# Designing a minibinder for the UPF0102 protein BN818_00192

The target was the UPF0102 protein BN818_00192 from Eubacteriales.

Target sequence: MITDNRTQKRKTGDIGEEYTCNYLKKQGFKILCRNYSCRVGEIDIIAADKTHILFVEVKTRHQNPLVRPCLAVTKQKQARIMKAAYLYLKQHNVRLQPRFDISEVYLKSNTTNLYRINYIKGAFIQEGDYAAF

Starting minibinder sequence: SYREKYSSIKDPREKRLLIKELVSKIVLPGLDEDEVLEKILEGIASGGKNVDSLYVIDSSGERVPLKGYYEFVYRLVFPPPDSSTDTIEVD

Predicted structure:
Amino acid sequence: MITDNRTQKRKTGDIGEEYTCNYLKKQGFKILCRNYSCRVGEIDIIAADKTHILFVEVKTRHQNPLVRPCLAVTKQKQARIMKAAYLYLKQHNVRLQPRFDISEVYLKSNTTNLYRINYIKGAFIQEGDYAAF
Amino acid sequence: SYREKYSSIKDPREKRLLIKELVSKIVLPGLDEDEVLEKILEGIASGGKNVDSLYVIDSSGERVPLKGYYEFVYRLVFPPPDSSTDTIEVD
Repeated sequence: MITDNRTQKRKTGDIGEEYTCNYLKKQGFKILCRNYSCRVGEIDIIAADKTHILFVEVKTRHQNPLVRPCLAVTKQKQARIMKAAYLYLKQHNVRLQPRFDISEVYLKSNTTNLYRINYIKGAFIQEGDYAAF
Repeated sequence: SYREKYSSIKDPREKRLLIKELVSKIVLPGLDEDEVLEKILEGIASGGKNVDSLYVIDSSGERVPLKGYYEFVYRLVFPPPDSSTDTIEVD
């Protein structure tokens, strides 16, 4: 069997999504879809409760990354997620309040064991964008 | 959140630029972003009264209703407050 870096990243990402799904279920959300894909974008996890529908991007790293995982979600990636969310809402006639979240998942060094989840609600459109002008 | 950023802006021109940024992120290929923006702003100014009649013509000549775009933008700009971080450690 040949294993490369893409296979290892896929397994790490799958584990991070699983931990995020478990976290969301404990918070009272139902998982509606995983790895939603359409022509204009992709969404890692779609979840909902009585009032909100969540569109979640999962970033997984081992502990002590040099840069916080949420900083790896570019403006272009955000636009792809938001376009995909629009299509999902339209196609499923969803009336719940949409929210775009980032789940930062940290695994213990050299393991797939969870060290930490930082779950960032409403993560898109950062106040720091003013400095970029 | 868009709500926090939108509510902190006092200048109407800056509020318009925030909506424009949001529209540019969500509008699907084939639509005129500036026309969509103007129609969305018209819907906001009307308090949503005319949203069912808002539309644009896409690049293939098809009428595209904007109710879905208006509702999406409105929900993102005027949501209940919910911008925070939850941390869970396993240690």

All structures and effects on binding described here came from computer prediction, and none was measured.

## Candidate 1: L to V at position 28

Replacing L with V at binder position 28 lowered the predicted affinity. L28 sat in a loop, resting against the target's V40, K83 and L87. With valine there, the complex could no longer be modelled with confidence. Valine is also hydrophobic, but it is shorter and branches closer to the backbone, so it may have failed to reach across this patch.

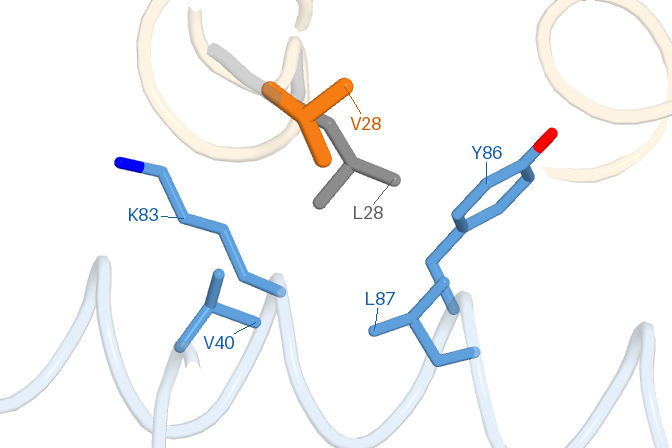
L to V at position 28 beside target V40, K83, Y86 and L87, with the old side chain in gray, the new one in orange and target residues in blue. Dashes in these pictures mark polar contacts in a single prediction; the text goes by what most predictions agree on, which may be fewer bonds.

## Candidate 2: P to Q at position 81

With P changed to Q at position 81, predicted affinity rose. Neither residue made a consistent contact with the target from this binder loop, so the contacts did not explain the gain. Proline restricts the backbone, and removing it may have let the loop settle more comfortably. This candidate became the parent sequence.

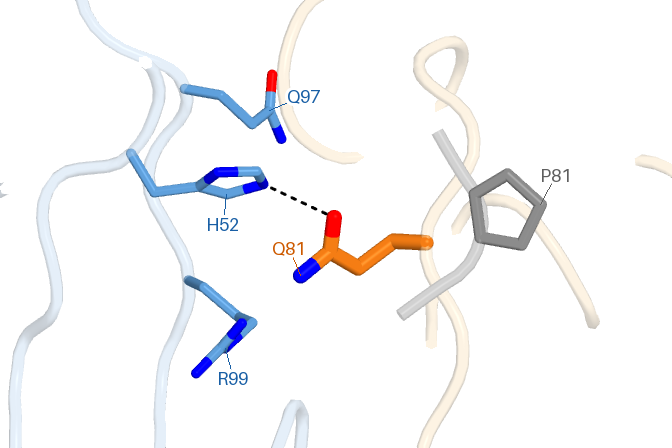
P to Q at position 81, shown with target H52, Q97 and R99.

## Candidate 3: E to D at position 89

The mutation of E to D at position 89 scored about level with the parent sequence and was not kept. E89, on a binder strand, had lain against target R116 and formed a salt bridge with it. Aspartate carries the same charge on a shorter arm, and it held no lasting contact. The salt bridge from binder E71 to target R95 also disappeared, as did a backbone hydrogen bond from binder D91 to target K108. These polar links apparently contributed little to the prediction.

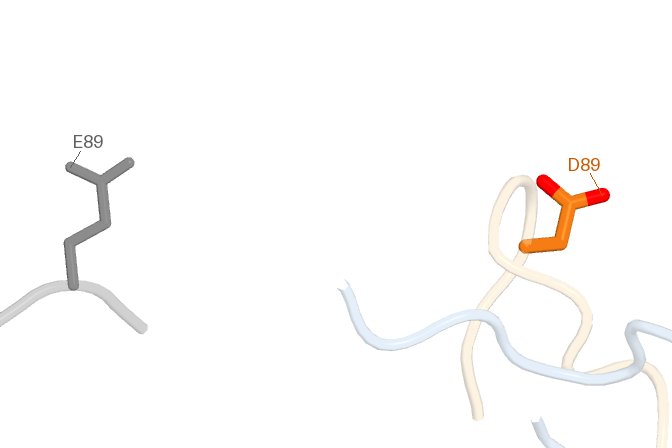
E to D at position 89, with the old binder overlaid on the new model and no target residue near enough to draw.

## Candidate 4: S to M at position 1

Predicted affinity hardly moved when S became M at position 1. The binder's terminal serine had only grazed target I125, and methionine found no stable partner. A larger hydrophobic side chain probably had little to offer from a mobile chain end. The parent sequence was retained.

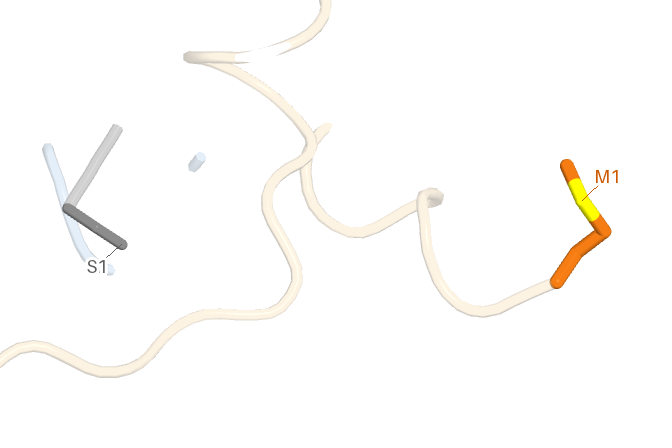
S to M at position 1, with the old binder overlaid on the new model and no target residue in range.

## Candidate 5: L to F at position 28 and R to I at position 75

Together, L to F at position 28 and R to I at position 75 scored below the parent sequence. Binder L28 had nestled among target V40, K83, Y86 and L87. R75, on a binder helix, had hydrogen-bonded to the backbone of target L96, used its own backbone to bond to Q97, and leaned on P98.

The candidate gave no reliable binding arrangement. Phenylalanine may have been too bulky, and isoleucine has no side-chain hydrogen-bond donor, but the two effects could not be separated.

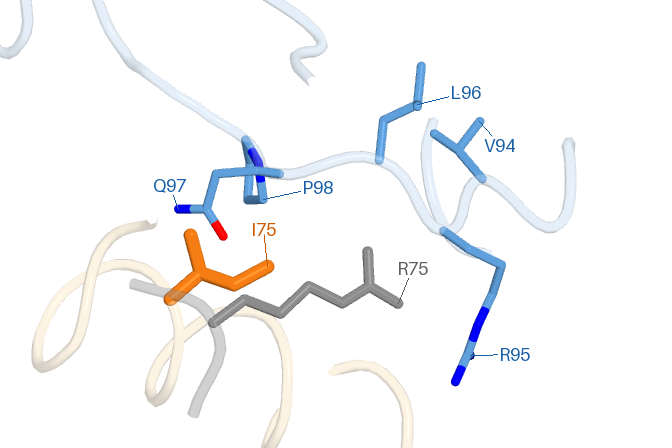
R to I at position 75, overlaid on the earlier design's model, with target residues V94 through P98.

## Candidate 6: D to E at position 86

Changing D to E at position 86 left predicted affinity about where it had been. Binder D86 had made a hydrogen bond to target Y23, a salt bridge to K121 and a backbone pairing with Y119. Glutamate kept none of these consistently, and the binder shifted on the target. Binder S84 lost its backbone pairing with target K121, T87 came away from target R116, and E71 lost its salt bridge to target R95.

A level result after so many losses suggested that the prediction depended more on other parts of the interface. The mutation was dropped.

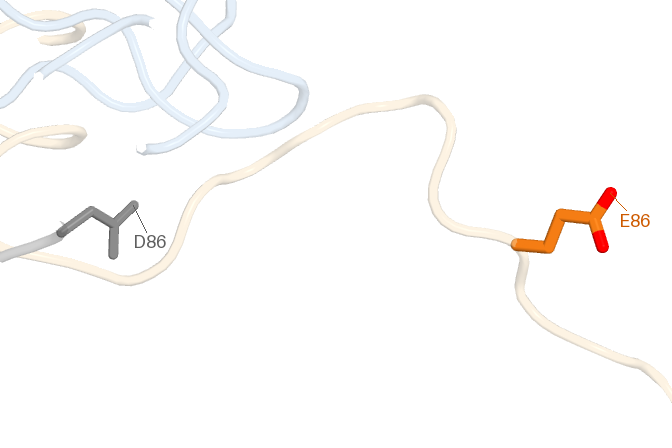
D to E at position 86, with the old binder overlaid on the new model and no target residue close enough to show.

## Candidate 7: I to V at position 26 and R to Y at position 75

Predicted affinity fell sharply with I to V at position 26 and R to Y at position 75. Binder I26 had pressed against target M82 from a helix, while R75 had engaged the target's L96 to P98 stretch. The binder's placement now became uncertain. Valine removed a carbon from a hydrophobic contact, and tyrosine put a rigid ring in place of a flexible hydrogen-bond donor. Either could have contributed.

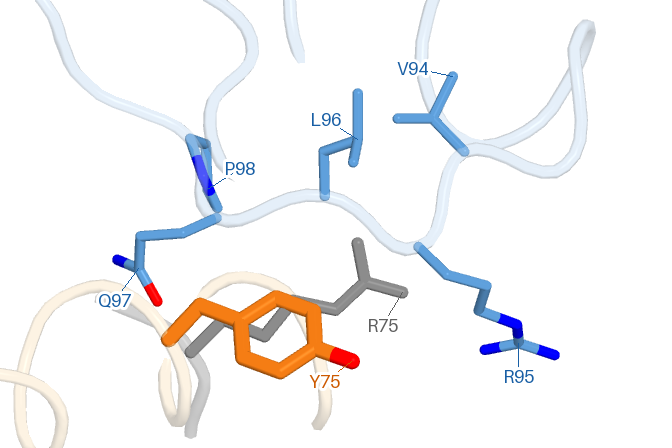
R to Y at position 75 alongside target V94, R95, L96, Q97 and P98.

## Candidate 8: K to R at position 25 and L to W at position 76

The pairing of K to R at position 25 with L to W at position 76 reduced the predicted affinity. Binder K25, in a helix, had hydrogen-bonded to target Q78 and lain along A79 and M82. Arginine kept only the M82 contact and brought its positive charge near target K75. On another binder helix, L76 had touched target F100, and tryptophan reached both F100 and M82.

The lost hydrogen bond and charge repulsion offered one plausible explanation, although crowding by tryptophan could not be excluded.

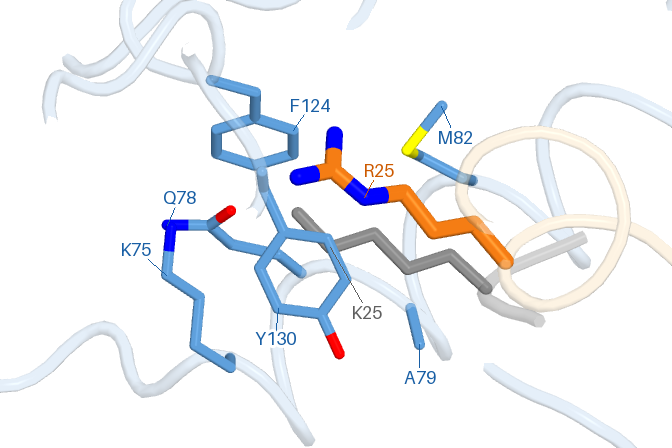
K to R at position 25, with target K75, Q78, A79, M82, F124 and Y130.

## Candidate 9: L to A at position 28 and R to F at position 75

A candidate carrying L to A at position 28 and R to F at position 75 scored far below the parent sequence. No dependable complex emerged. Alanine removed most of the side chain that had covered target V40, K83, Y86 and L87, and phenylalanine could not supply arginine's hydrogen bond to the target backbone at L96. Two contact sites were altered at once, leaving each one's share of the loss unknown.

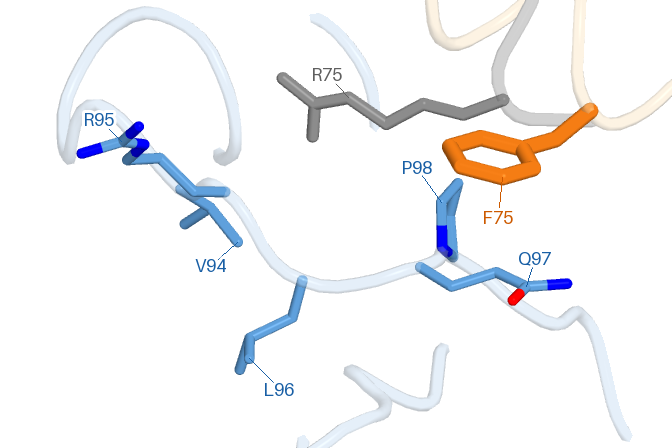
R to F at position 75 next to the target segment from V94 to P98.

## Candidate 10: L to G at position 76

Mutating L to G at position 76 caused a large fall in predicted affinity. Binder L76 had rested on target F100, and without it the binder had no well-defined position. Glycine both removes the hydrophobic side chain and tends to destabilize helices, so the loss may have reflected an unfilled space, a weaker helix, or both.

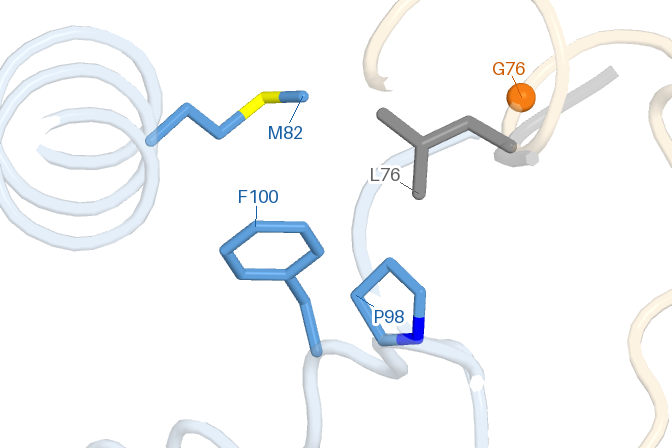
L to G at position 76, overlaid on the earlier design's model, with target M82, P98 and F100.

## Candidate 11: R to E at position 75

On its own, R to E at position 75 sent predicted affinity steeply down. The contacts of binder R75 with target L96, Q97 and P98 gave way to an unreliable model.

A negative charge might have seemed attractive with target R95 nearby. However, arginine's side chain had been bonding to the target backbone, where carbonyl oxygens need a donor. Glutamate cannot normally donate, and this probably mattered more than the neighboring charge. The isoleucine, tyrosine and phenylalanine tried earlier also lacked arginine's combination of reach and multiple donors.

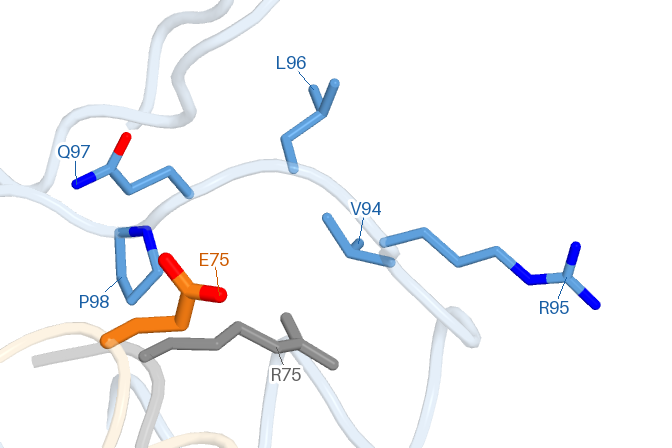
R to E at position 75, shown against target V94, R95, L96, Q97 and P98.

## Candidate 12: L to Y at position 22 and I to L at position 88

Combining L to Y at position 22 with I to L at position 88 put the candidate well below the parent sequence. L22, in a binder helix, had only brushed target M82. Binder I88 had sat against target Y23 while pairing its backbone with I117. After the mutations, the binder could not be placed confidently. Tyrosine may have crowded its surroundings, and leucine favors strands less than isoleucine does, but neither was tested alone.

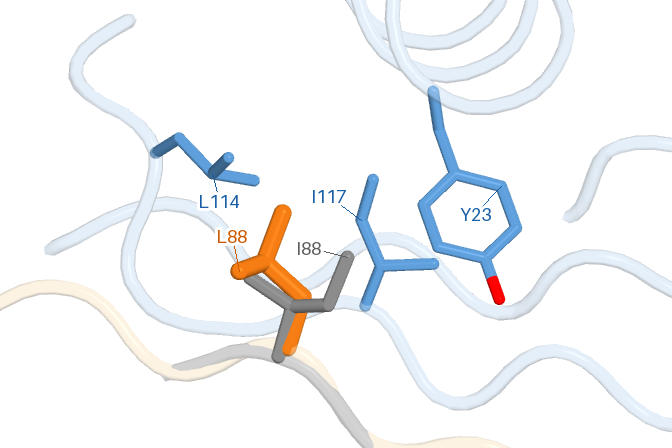
I to L at position 88 with target Y23, L114 and I117.

## Candidate 13: V to R at position 90

There was no clear change in predicted affinity for V to R at position 90. Near the end of the binder strand, V90 had contacted target L114 and paired with the backbone of Y115. Arginine maintained neither interaction, and binder D91 lost its backbone hydrogen bond to target K108. The strand's tip therefore seemed able to loosen at little cost. The parent sequence stayed in place.

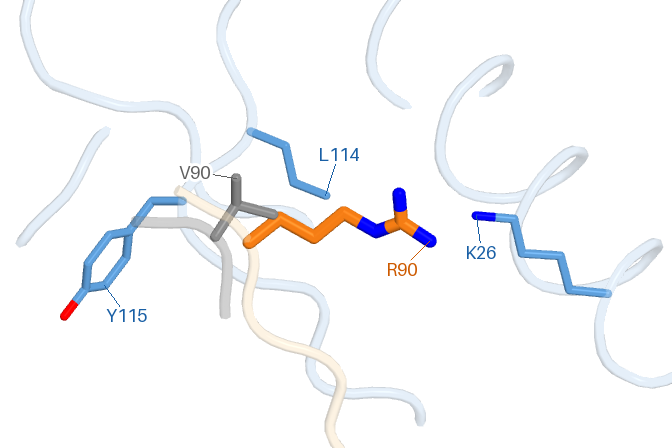
V to R at position 90 near target K26, L114 and Y115.

## Candidate 14: Y to F at position 69

Predicted affinity dropped when Y was replaced by F at position 69. Binder Y69 had leaned from its helix onto target Y86, whereas the phenylalanine version yielded no trustworthy complex. Only a hydroxyl group had been removed, and it had shown no hydrogen bond to the target, so the contacts left this result unexplained.

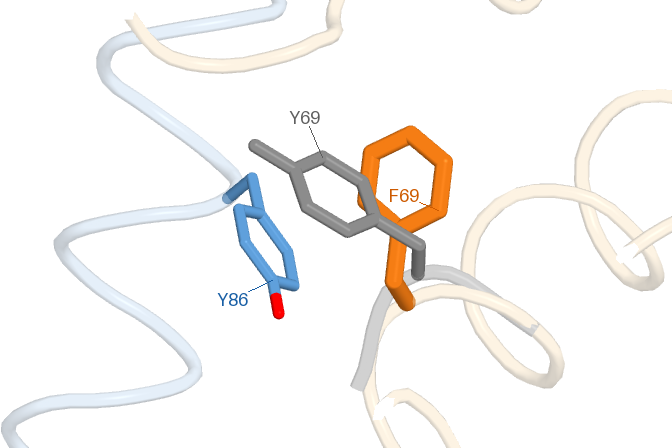
Y to F at position 69 beside target Y86.

## Candidate 15: L to I at position 76 and D to E at position 82

With L to I at position 76 and D to E at position 82, the candidate scored below the parent sequence. Isoleucine preserved the contact with target F100 and added I125. Binder D82, in a loop, had been marginally in touch with target K121, and glutamate had no regular partner. Elsewhere, three binder contacts vanished: P29 with target V40, E71 with target R95, and F72 with target P98.

Isoleucine's branching near the backbone may have disturbed the helix's fit, though the loop mutation could also have been responsible.

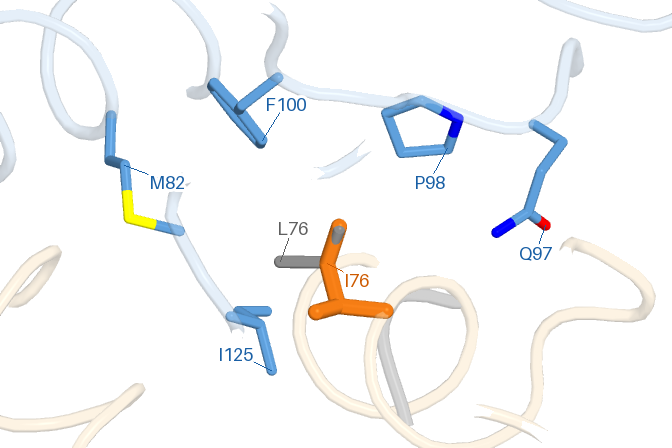
L to I at position 76 among target M82, Q97, P98, F100 and I125.

## Candidate 16: G to Y at position 68 and P to R at position 79

Introducing G to Y at position 68 and P to R at position 79 raised predicted affinity greatly. G68, in a binder helix, had scarcely met the target at Y86. Tyrosine spread across target Y86 and K90 and hydrogen-bonded to N93. In the following binder loop, R79 only skimmed target Q97, as proline had, but neighboring P80 gained a backbone hydrogen bond to Q97.

Tyrosine suited a site offering an aromatic ring, a lysine's hydrocarbon stem and a polar amide. It was the more visible explanation, but a loop rearrangement may also have helped, and neither mutation was isolated. Both entered the parent sequence.

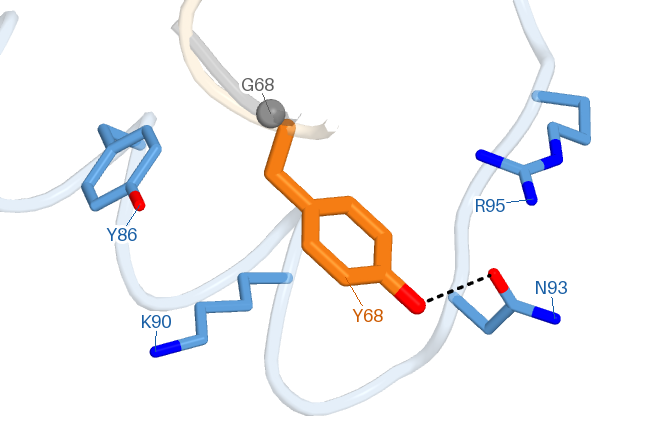
G to Y at position 68 with target Y86, K90, N93 and R95.

## Candidate 17: L to Q at position 17 and L to M at position 76

The mutations L to Q at position 17 and L to M at position 76 scored roughly even with the new parent sequence. Glutamine gave up the contact that L17 had made from a binder helix to target F133, and binder K5 and E21 both came off target Y130. Methionine held on to target F100 and reached I125. Binder F72 traded target P98 for M82, while binder S83 gained a hydrogen bond to target Q126.

Flexible, hydrophobic methionine appeared to be a workable substitute for leucine, although gains and losses may have cancelled. Neither mutation was kept.

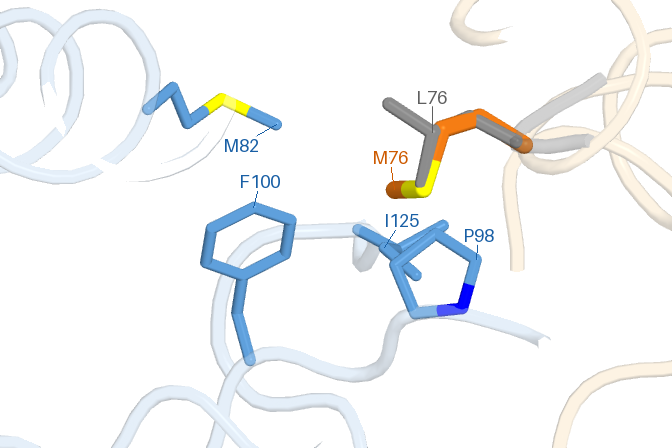
L to M at position 76 with target M82, P98, F100 and I125.

## The final design

Candidate 16 was the best overall, with predicted affinity far above the starting design's and a confidently modelled interface. It carried G to Y at position 68, P to R at position 79 and P to Q at position 81. In this complex, binder Q81 also hydrogen-bonded to the backbone of target P98.

Final sequence: SYREKYSSIKDPREKRLLIKELVSKIVLPGLDEDEVLEKILEGIASGGKNVDSLYVIDSSGERVPLKYYYEFVYRLVFRPQDSSTDTIEVD

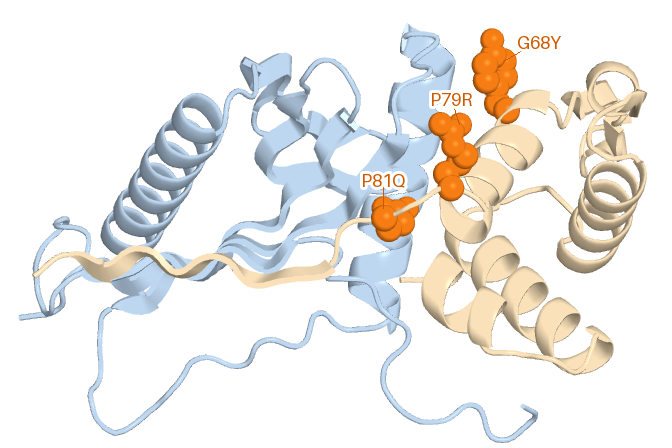
The whole final complex, with the target in pale blue, the binder in pale orange and side chains that differ from the start as orange spheres.

## What the predictions favor against this target

The predictions favored hydrophobic coverage of the target helix around M82 and Y86 and of the nearby P98 and F100. On the binder, this meant leucine at 28, tyrosine at 69, and a medium-sized hydrophobic residue at 76, where leucine served and methionine appeared tolerated. Binder I26 and F72 completed this surface, though neither was tested alone.

Around it, the preferred design used arginine at 75 to bond to the target backbone at V94 and L96, lysine at 25 to reach target Q78, and tyrosine at 68 to cover Y86 and K90 while bonding to N93. It also had arginine and glutamine in place of the prolines at 79 and 81. The binder strand from 84 to 90 paired with target Y115 to K121 and tolerated mutations at 86, 89 and 90, while isoleucine remained the safer choice at 88.

The clearest mutations to avoid were glutamate at 75, glycine at 76, valine at 28 and phenylalanine at 69. Every candidate that replaced binder R75 lost predicted affinity, and even chemically conservative mutations in the central interface could be costly.